# An antibody Fv against a bacterial XRE family regulator

## The covered surface

The binder covers a mostly helical face near the N-terminus of a bacterial XRE family transcriptional regulator. Nonpolar side chains form the middle of this face, with charged and polar residues around them, and the target's C-terminal tail runs along one edge.

Target sequence: MNKIEFLQDLGFAIKVARLRQKMSQERLAELSDCSMSYIGFVERGEKSISLYNFLKIANVLNLDLGKFLGDYKF

Starting Fv: VH: EVQLVESGGGLVQPGGSLRLSCAASGFTYRFQITHWVRQAPGKGLEWVAVVIGQYDYENYADSVKGRFTISADTSKNTAYLQMNSLRAEDTAVYYCSRRKRPYSNAFDYWGQGTLVTVSS VL: DIQMTQSPSSLSASVGDRVTITCRASQDIGNNLAWYQQKPGKAPKLLIYSADTLQSGVPSRFSGSRSGTDFTLTISSLQPEDFATYYCQQSGGDSFEGTFGQGTKVEIK

Modelled complex:
């Protein structure tokens, strides 16, 4: 899996998790201490998310990290 | 080879119900993002609904909200459209469609369509 | 809600003609626009995605472009097999809805 495809898949999973909770990008940005534009770029796979920012977002969305990251091999 | 096959169309009276199925094969993509798109005779394409079964996400066009329910059985690689309270204006060929990737910005795969006729 | 306004609704052209079809989005959709070809009795076929990217197996006479919220499908030299109905579609919104334009029928002159 190349980097672009991975970032798009990761960003898509974040977007779906947020939308499932009926949460706006603005609200996710507020709760995760990120800018709204950053959330947008991350969801579209246009930015390499840092581990720290990913964990903040995952905590807000209450993601099961084991299930969410799954069987990816690099 | 990826294939999508719709089934369950037919003739039904107004107020009736039908359940459409979209069976996919040859698909190994992690996210099963299935759309239904319909086309009334002589008319254009109209998006109806989407399901992302892995995340229990679904959404509907306003014209069908409250009457149609989309669902998925990801273990069978199959999506369903339960259509209740059918009206004459629901008469159309119903296509199922899938994206190859989440952000391909397009519906890459289409079934052959199944005809639903709502008539007295 | 995003609306897609497609024009013209129909056109007549001869083999070899350059054909241009336009689509306007009611708001900024970035490059989240696709073009489809549909022949009678058949499912739509994807031609262009991401506004200007040609789908694999589609002839190079098809091209797409974007200027702001205006999108254009061009067929540089129309062939007999290109007589069909063409649709634009946006599909990048939070609702995942796939809003289609009303279609353009390309007929033989």
């Amino acid at each position: 899996m190349n980097k672009i495809e991975f970032l798009q898949d990761l960003g898509f999973a974040i977007k779906v998790a947020r939308l499932r909770q009926k949460m706006s990008q603005e609200r996710l940005a507020e709760l995760s201490d990120c800018s709204m534009s950053y959330i947008g770029f991350v969801e579209r796979g246009e930015k390499s998310i840092s581990l720290y920012n990913f964990l903040k977002i995952a905590n807000v969305l209450n993601l099961d990290l084991g299930k969410f990251l799954g069987d990816y091999k690099f | 080879e990826v294939q999508l096959v719709e089934s369950g169309g037919g003739l039904v009276q107004p107020g009736g119900s039908l359940r459409l199925s979209c069976a996919a094969s040859g698909f190994t993509y992690r996210f099963q993002i299935t759309h239904w798109v319909r086309q009334a005779p002589g008319k254009g394409l109209e998006w109806v609904a989407v399901v992302i079964g892995q995340y229990d996400y679904e959404n509907y066009a306003d014209s069908v909200k409250g009457r149609f329910t989309i669902s998925a059985d990801t273990s069978k690689n199959t999506a369903y459209l339960q259509m209740n309270s059918l009206r004459a204006e629901d008469t159309a060929v119903y296509y199922c469609s899938r994206r190859k990737r989440p952000y391909s910005n397009a519906f890459d795969y289409w079934g052959q369509g199944t005809l639903v006729t709502v008539s007295s | 809600d995003i609306q897609m306004t497609q024009s013209p609704s129909s056109l007549s052209a001869s083999v070899g003609d350059r054909v241009t079809i336009t689509c306007r989005a009611s708001q900024d959709i970035g490059n989240n626009l696709a073009w489809y070809q549909q022949k009678p009795g058949k499912a739509p076929k994807l031609l262009i995605y991401s506004a200007d990217t040609l789908q694999s197996g589609v002839p190079s006479r098809f091209s797409g472009s974007r200027s702001g919220t205006d999108f254009t499908l061009t067929i540089s030299s129309l062939q007999p097999e290109d007589f069909a109905t063409y649709y634009c579609q946006q599909s990048g919104g939070d609702s995942f809805e796939g809003t289609f334009g009303q279609g353009t029928k390309v007929e033989i002159k």

Numbering is sequential along each chain, with no antibody scheme applied. Binder residues carry a VH or VL label, and unlabelled numbered residues belong to the target. All structures and binding effects here are computed, and none is measured. Each candidate is built from the baseline, the best design up to that point, and compared with it.

## The loops around Phe12 and Arg20

The first candidate combines VH Tyr55 to Leu, VH Tyr103 to Thr and VL Gly93 to Ala. VH Tyr55 rests on Val16, and VL Gly93 only grazes Lys15. VH Tyr103 lies against Phe12, Glu43 and Arg44 and hydrogen-bonds to the Glu43 backbone. In this variant, the predicted interaction with the target is strengthened, and all three edits enter the baseline.

VH Leu55 spans Phe12, Ala13 and Val16, while VH Thr103 touches Gln8 instead. The VL Ala93 backbone hydrogen-bonds to Lys15, and VH Asp56 gains a salt bridge with Lys67. Leucine plausibly suits the nonpolar patch, but the gain cannot be assigned to any one edit.

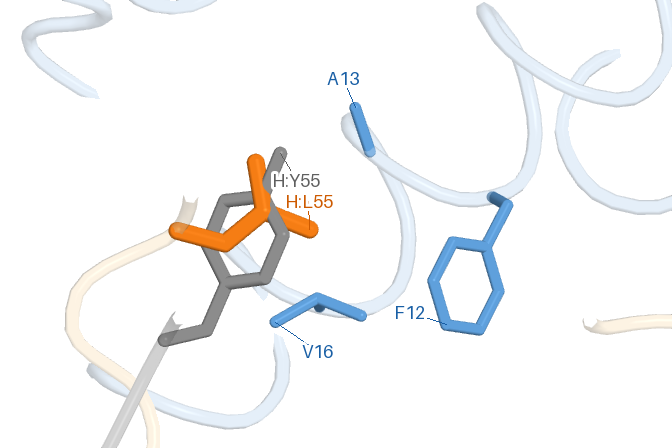
VH Tyr55 to Leu beside Phe12, Ala13 and Val16, with the old side chain in gray, the new one in orange and target residues in blue. Here and below, any dashes link polar atoms that lie close in one sampled model; the text goes by what most predictions agree on, which may be fewer bonds.

The next candidate carries VH Phe31 to Ser, VH Gly53 to Thr and VH Asp56 to Glu. VH Phe31 sits against Asp9 and Phe12, and VH Gly53 has no lasting contact. VH Asp56 has its Lys67 salt bridge and a backbone hydrogen bond to Arg20. Binding-wise, the variant is predicted to be severely impaired.

VH Ser31 hydrogen-bonds to Asp9 and still touches Phe12, VH Thr53 makes no regular contact, and VH Glu56 merely brushes Arg20. Losing both the aromatic ring and the bonds at VH 56 may outweigh the new polar contacts.

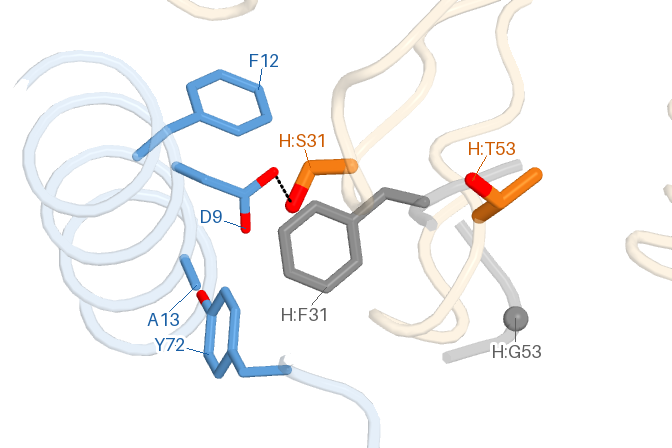
VH Phe31 to Ser and VH Gly53 to Thr, with Asp9, Phe12, Ala13 and Tyr72.

VH Asp56 to Ser, made alone, replaces the same partner of Arg20 and Lys67. Predicted affinity after this edit stands level with that of the baseline, which stays as it is. Serine keeps the backbone hydrogen bond and lies against Arg20, but gives up the salt bridge. That charge pair therefore seems dispensable, at least while Arg20 is held.

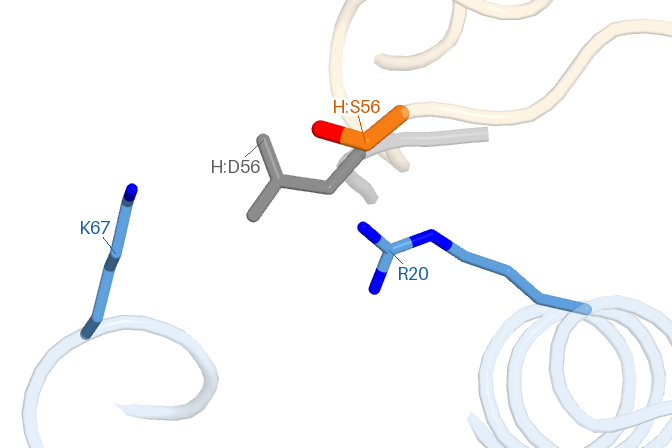
VH Asp56 to Ser, with Arg20 and Lys67.

Another candidate joins VH Phe31 to Leu, VH Ile52 to Leu and VH Leu55 to Tyr. All three old residues touch Phe12, with VH Phe31 also meeting Asp9 and VH Leu55 covering Ala13 and Val16. With these edits, modelled binding comes out far weaker than for the baseline.

VH Leu31 keeps the same partners, and VH Leu52 adds Val16. VH Tyr55 leaves Phe12 but gains a backbone hydrogen bond to Arg20. These contacts hardly explain so large a drop, though a poorer fit around Phe12 is one possibility.

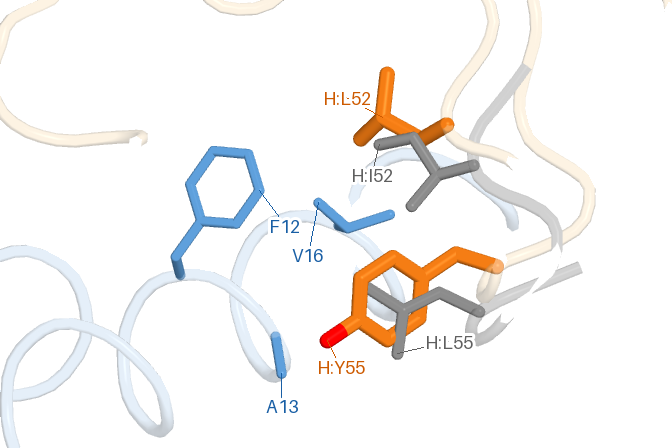
VH Leu55 to Tyr and VH Ile52 to Leu, with Phe12, Ala13 and Val16.

VH Phe31 to Ile, VH Leu55 to Arg and VL Asp94 to Ile come next. The VH edits again replace neighbours of Phe12, while VL Asp94 forms a salt bridge with Lys15 and touches Leu19. In this variant, the computed interaction is greatly weakened. No reliable binding position emerges, so the new contacts are unknown. Putting a charge on the nonpolar patch and removing one from beside Lys15 could both be costly.

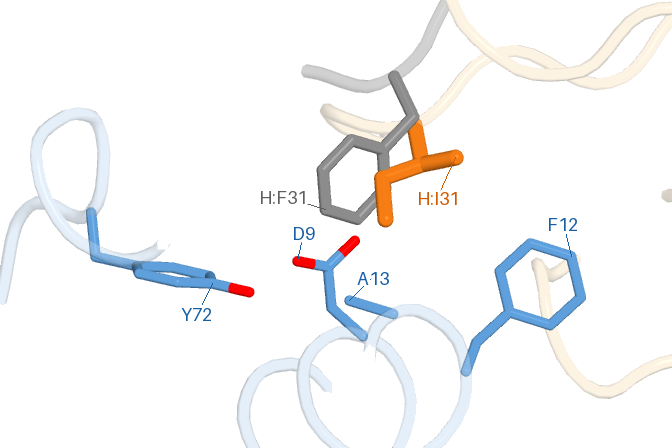
VH Phe31 to Ile, with Asp9, Phe12, Ala13 and Tyr72.

## The CDR3 loops and VH position 31

VH Pro102 to Gln changes a CDR-H3 residue that leans on Phe12. Binding-wise, the variant is predicted to be essentially unchanged, and the edit is not kept. Glutamine finds no stable partner. Elsewhere, VH Phe31 picks up Ala13 and VH Tyr29 loses its hold on Asp9. The proline's share of Phe12 appears to be minor or easily compensated.

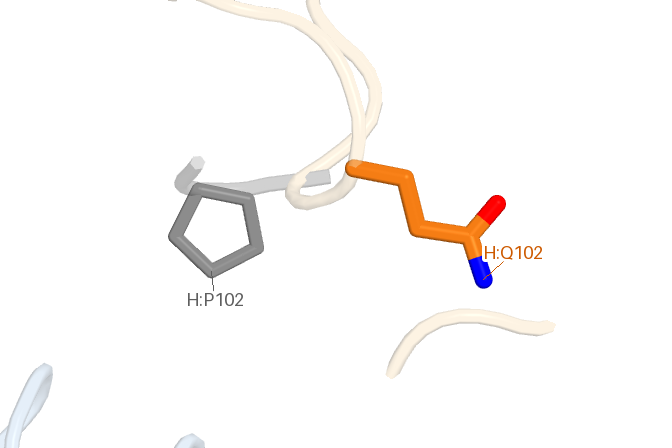
VH Pro102 to Gln, with the earlier binder overlaid on the new pose and no target residue near enough to draw.

VL Ala93 to Leu enlarges a CDR-L3 residue whose backbone hydrogen-bonds to Lys15. Expected affinity after the edit stands about level with the baseline, so alanine stays. The hydrogen bond persists and leucine adds no contact of its own, although VH Phe31 again reaches Ala13. This position probably works through its main chain, leaving little for a larger side chain to do.

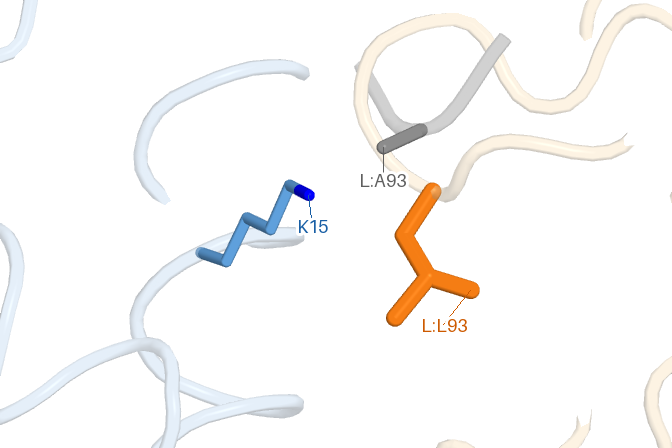
VL Ala93 to Leu, with Lys15.

VH Phe31 to Tyr adds a hydroxyl to the ring lying against Asp9 and Phe12. With this edit, predicted binding comes out stronger than for the baseline, and it is carried forward. Tyrosine stays on Phe12 and exchanges the Asp9 contact for a hydrogen bond to Tyr72. The likely advantage is that one side chain now serves both the nonpolar centre and a polar group on the target's tail.

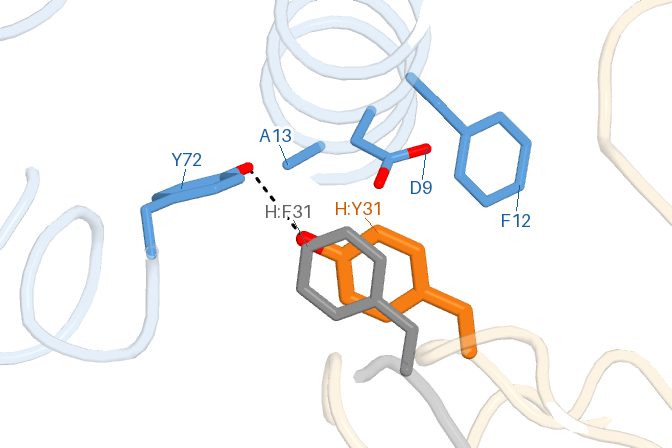
VH Phe31 to Tyr, with Asp9, Phe12, Ala13 and Tyr72.

VL Phe96 to Leu trims a residue that touches Phe12, Val16 and Leu19. In the VL Leu96 variant, the modelled interaction is strengthened, and this becomes the baseline. Leucine keeps Phe12 and Leu19 but no longer reaches Val16. Nearby, the VL Ala93 backbone bonds to Arg18, and VL Asp94 bonds to the Gln25 backbone. A smaller nonpolar side chain may let CDR-L3 settle more comfortably against the target.

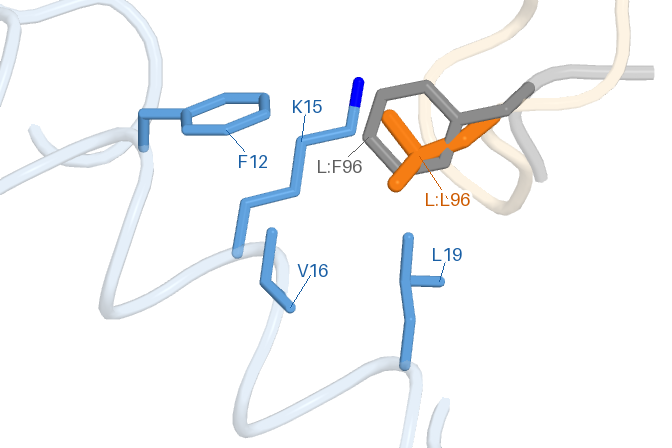
VL Phe96 to Leu, with Phe12, Lys15, Val16 and Leu19.

## The Asp9 edge and the nonpolar centre

The next candidate has VH Arg30 to Lys, VH Ile33 to Val and VL Thr53 to Ser. VH Arg30 lies against Asp9 and Tyr72 and forms a salt bridge with Asp9. VH Ile33 touches Phe12, and VL Thr53 has no lasting contact. Binding-wise, the variant is predicted to be impaired.

VH Lys30 only skims Asp9, Phe68, Asp71 and Tyr72. VH Val33 keeps Phe12, and VL Ser53 remains uninvolved. The missing salt bridge is the most visible suspect, though this candidate cannot separate the edits.

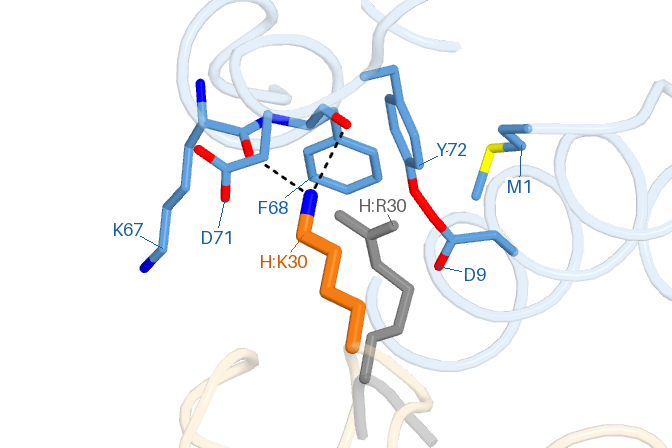
VH Arg30 to Lys, with nearby residues including Asp9, Phe68, Asp71 and Tyr72.

VH Ile52 to Val shortens a side chain that touches both Phe12 and Val16 in the current baseline. Computed affinity after the edit stands below that of the baseline. Valine reaches only Phe12, and VH Asp56 loses its salt bridge with Lys67. Since that bridge looked dispensable earlier, thinner coverage of the nonpolar patch is the likelier cause.

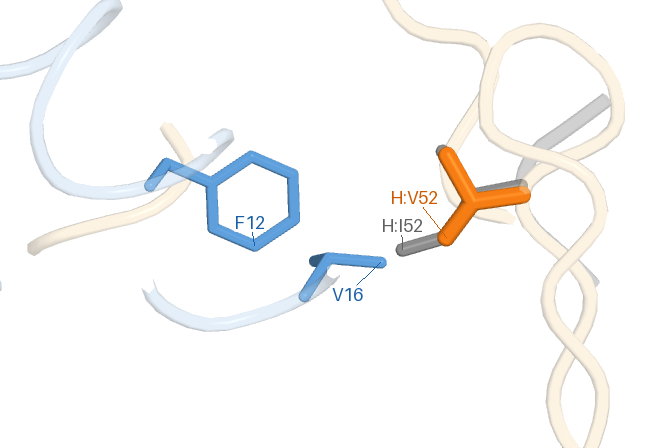
VH Ile52 to Val, with Phe12 and Val16.

VH Leu55 to Phe, VH Tyr57 to Phe and VL Leu96 to Arg are tried together. VH Leu55 covers Phe12, Ala13 and Val16, VH Tyr57 lies along Val16, Leu19 and Arg20, and VL Leu96 meets Phe12 and Leu19. With these edits, predicted binding comes out much weaker than for the baseline. The Fv cannot be placed on the target with confidence. Arginine in a nonpolar site is a plausible cause, but the added bulk at VH 55 or the lost hydroxyl at VH 57 may contribute.

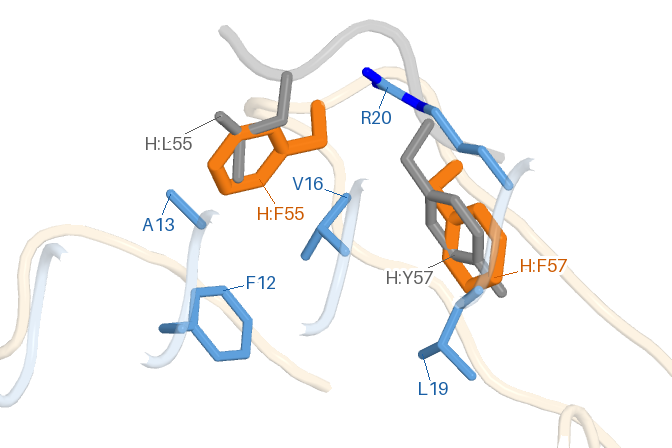
VH Leu55 to Phe and VH Tyr57 to Phe, with Phe12, Ala13, Val16, Leu19 and Arg20.

VH Arg30 to Lys now appears alone, replacing the residue that pairs with Asp9 and rests on Tyr72. In the VH Lys30 variant, the expected interaction is weakened. Lysine touches Asp9 and hydrogen-bonds to Tyr72, but again forms no salt bridge. Positive charge alone seems insufficient, and arginine's longer reach and flat guanidinium group probably fit this site better. This edit could also account for the loss in the earlier candidate that contained it.

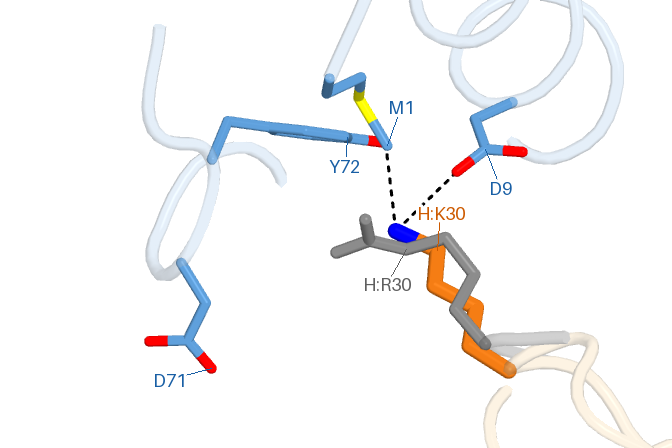
VH Arg30 to Lys, with Met1, Asp9, Asp71 and Tyr72.

VH Asn105 to Pro alters a CDR-H3 residue with no persistent target contact. Binding-wise, the variant is predicted to be about the same, and the baseline stands. Proline makes no lasting contact either. The VL Ala93 backbone switches from Arg18 to Lys15, and VL Asp94 loses its bonds to Arg18 and Gln25. This polar rim apparently can rearrange at little cost.

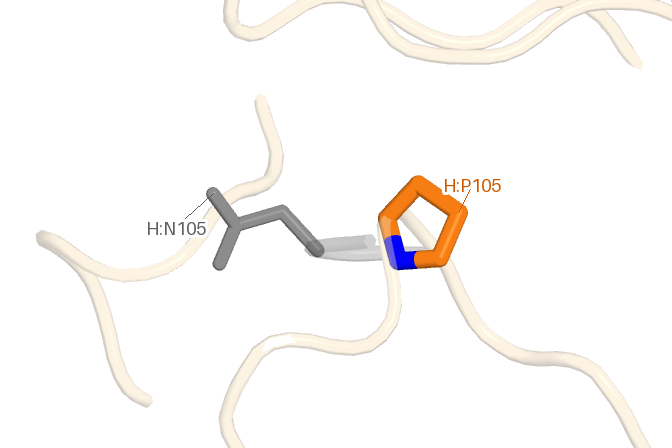
VH Asn105 to Pro, with the earlier binder overlaid on the new pose and no target residue near enough to draw.

A further candidate combines VH Tyr29 to Val, VH Tyr31 to Glu and VH Leu55 to Lys. VH Tyr29 lies against Asp9 and hydrogen-bonds to it. VH Tyr31 links Phe12 and Tyr72, and VH Leu55 covers Phe12, Ala13 and Val16. Predicted affinity after these edits stands far below that of the baseline.

The Fv adopts a different pose, in which VH Val29 and VH Glu31 have no stable partners and VH Lys55 just grazes Lys22. Swapping two neighbours of Phe12 for charged residues probably undermines the original fit, although no edit is isolated.

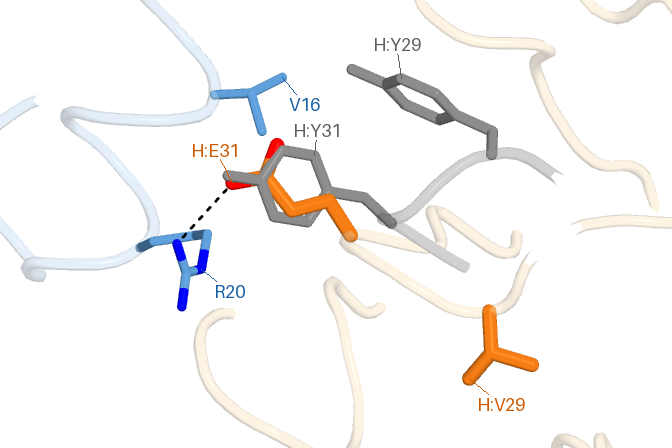
VH Tyr31 to Glu and VH Tyr29 to Val, with Val16 and Arg20 drawn and the earlier binder overlaid on the new pose.

## The assembled interface

The best design carries VH Phe31 to Tyr, VH Tyr55 to Leu, VH Tyr103 to Thr, VL Gly93 to Ala and VL Phe96 to Leu. It is predicted to bind far better than the starting Fv, with moderate confidence in the modelled interface.

Final Fv: VH: EVQLVESGGGLVQPGGSLRLSCAASGFTYRYQITHWVRQAPGKGLEWVAVVIGQLDYENYADSVKGRFTISADTSKNTAYLQMNSLRAEDTAVYYCSRRKRPTSNAFDYWGQGTLVTVSS VL: DIQMTQSPSSLSASVGDRVTITCRASQDIGNNLAWYQQKPGKAPKLLIYSADTLQSGVPSRFSGSRSGTDFTLTISSLQPEDFATYYCQQSGADSLEGTFGQGTKVEIK

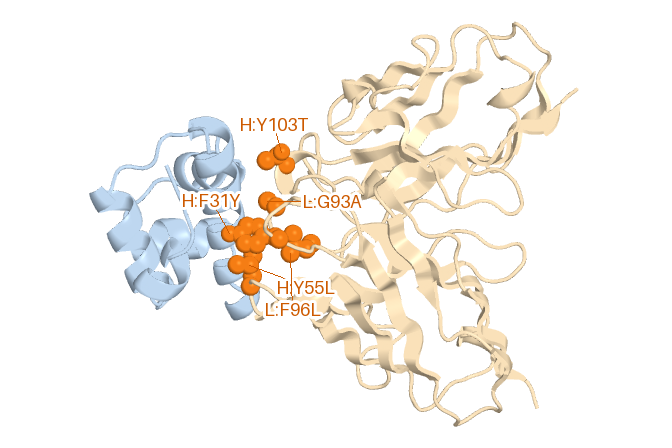
The final complex, with the target in pale blue, the binder in pale orange and side chains that differ from the start as orange spheres.

## What the target wants

The predictions favor close nonpolar coverage of Phe12, Ala13, Val16 and Leu19. VH Ile33, VH Ile52, VH Leu55, VH Tyr57 and VL Leu96 supply much of it. Size matters in both directions: isoleucine is preferred to valine at VH 52, while leucine is preferred to phenylalanine at VL 96.

At the edge of that patch, the predictions favor tyrosine at VH 31 to connect Phe12 with Tyr72, and arginine at VH 30 to pair with Asp9. There is more freedom at VH 56, VH 102, VH 105 and VL 93, where the single edits tried leave predicted binding about level.

They argue against lysine at VH 30, and against charged residues at VH 31, VH 55 and VL 96. Every candidate with a charge at one of those three positions is predicted to bind much more weakly, although each also carries other edits.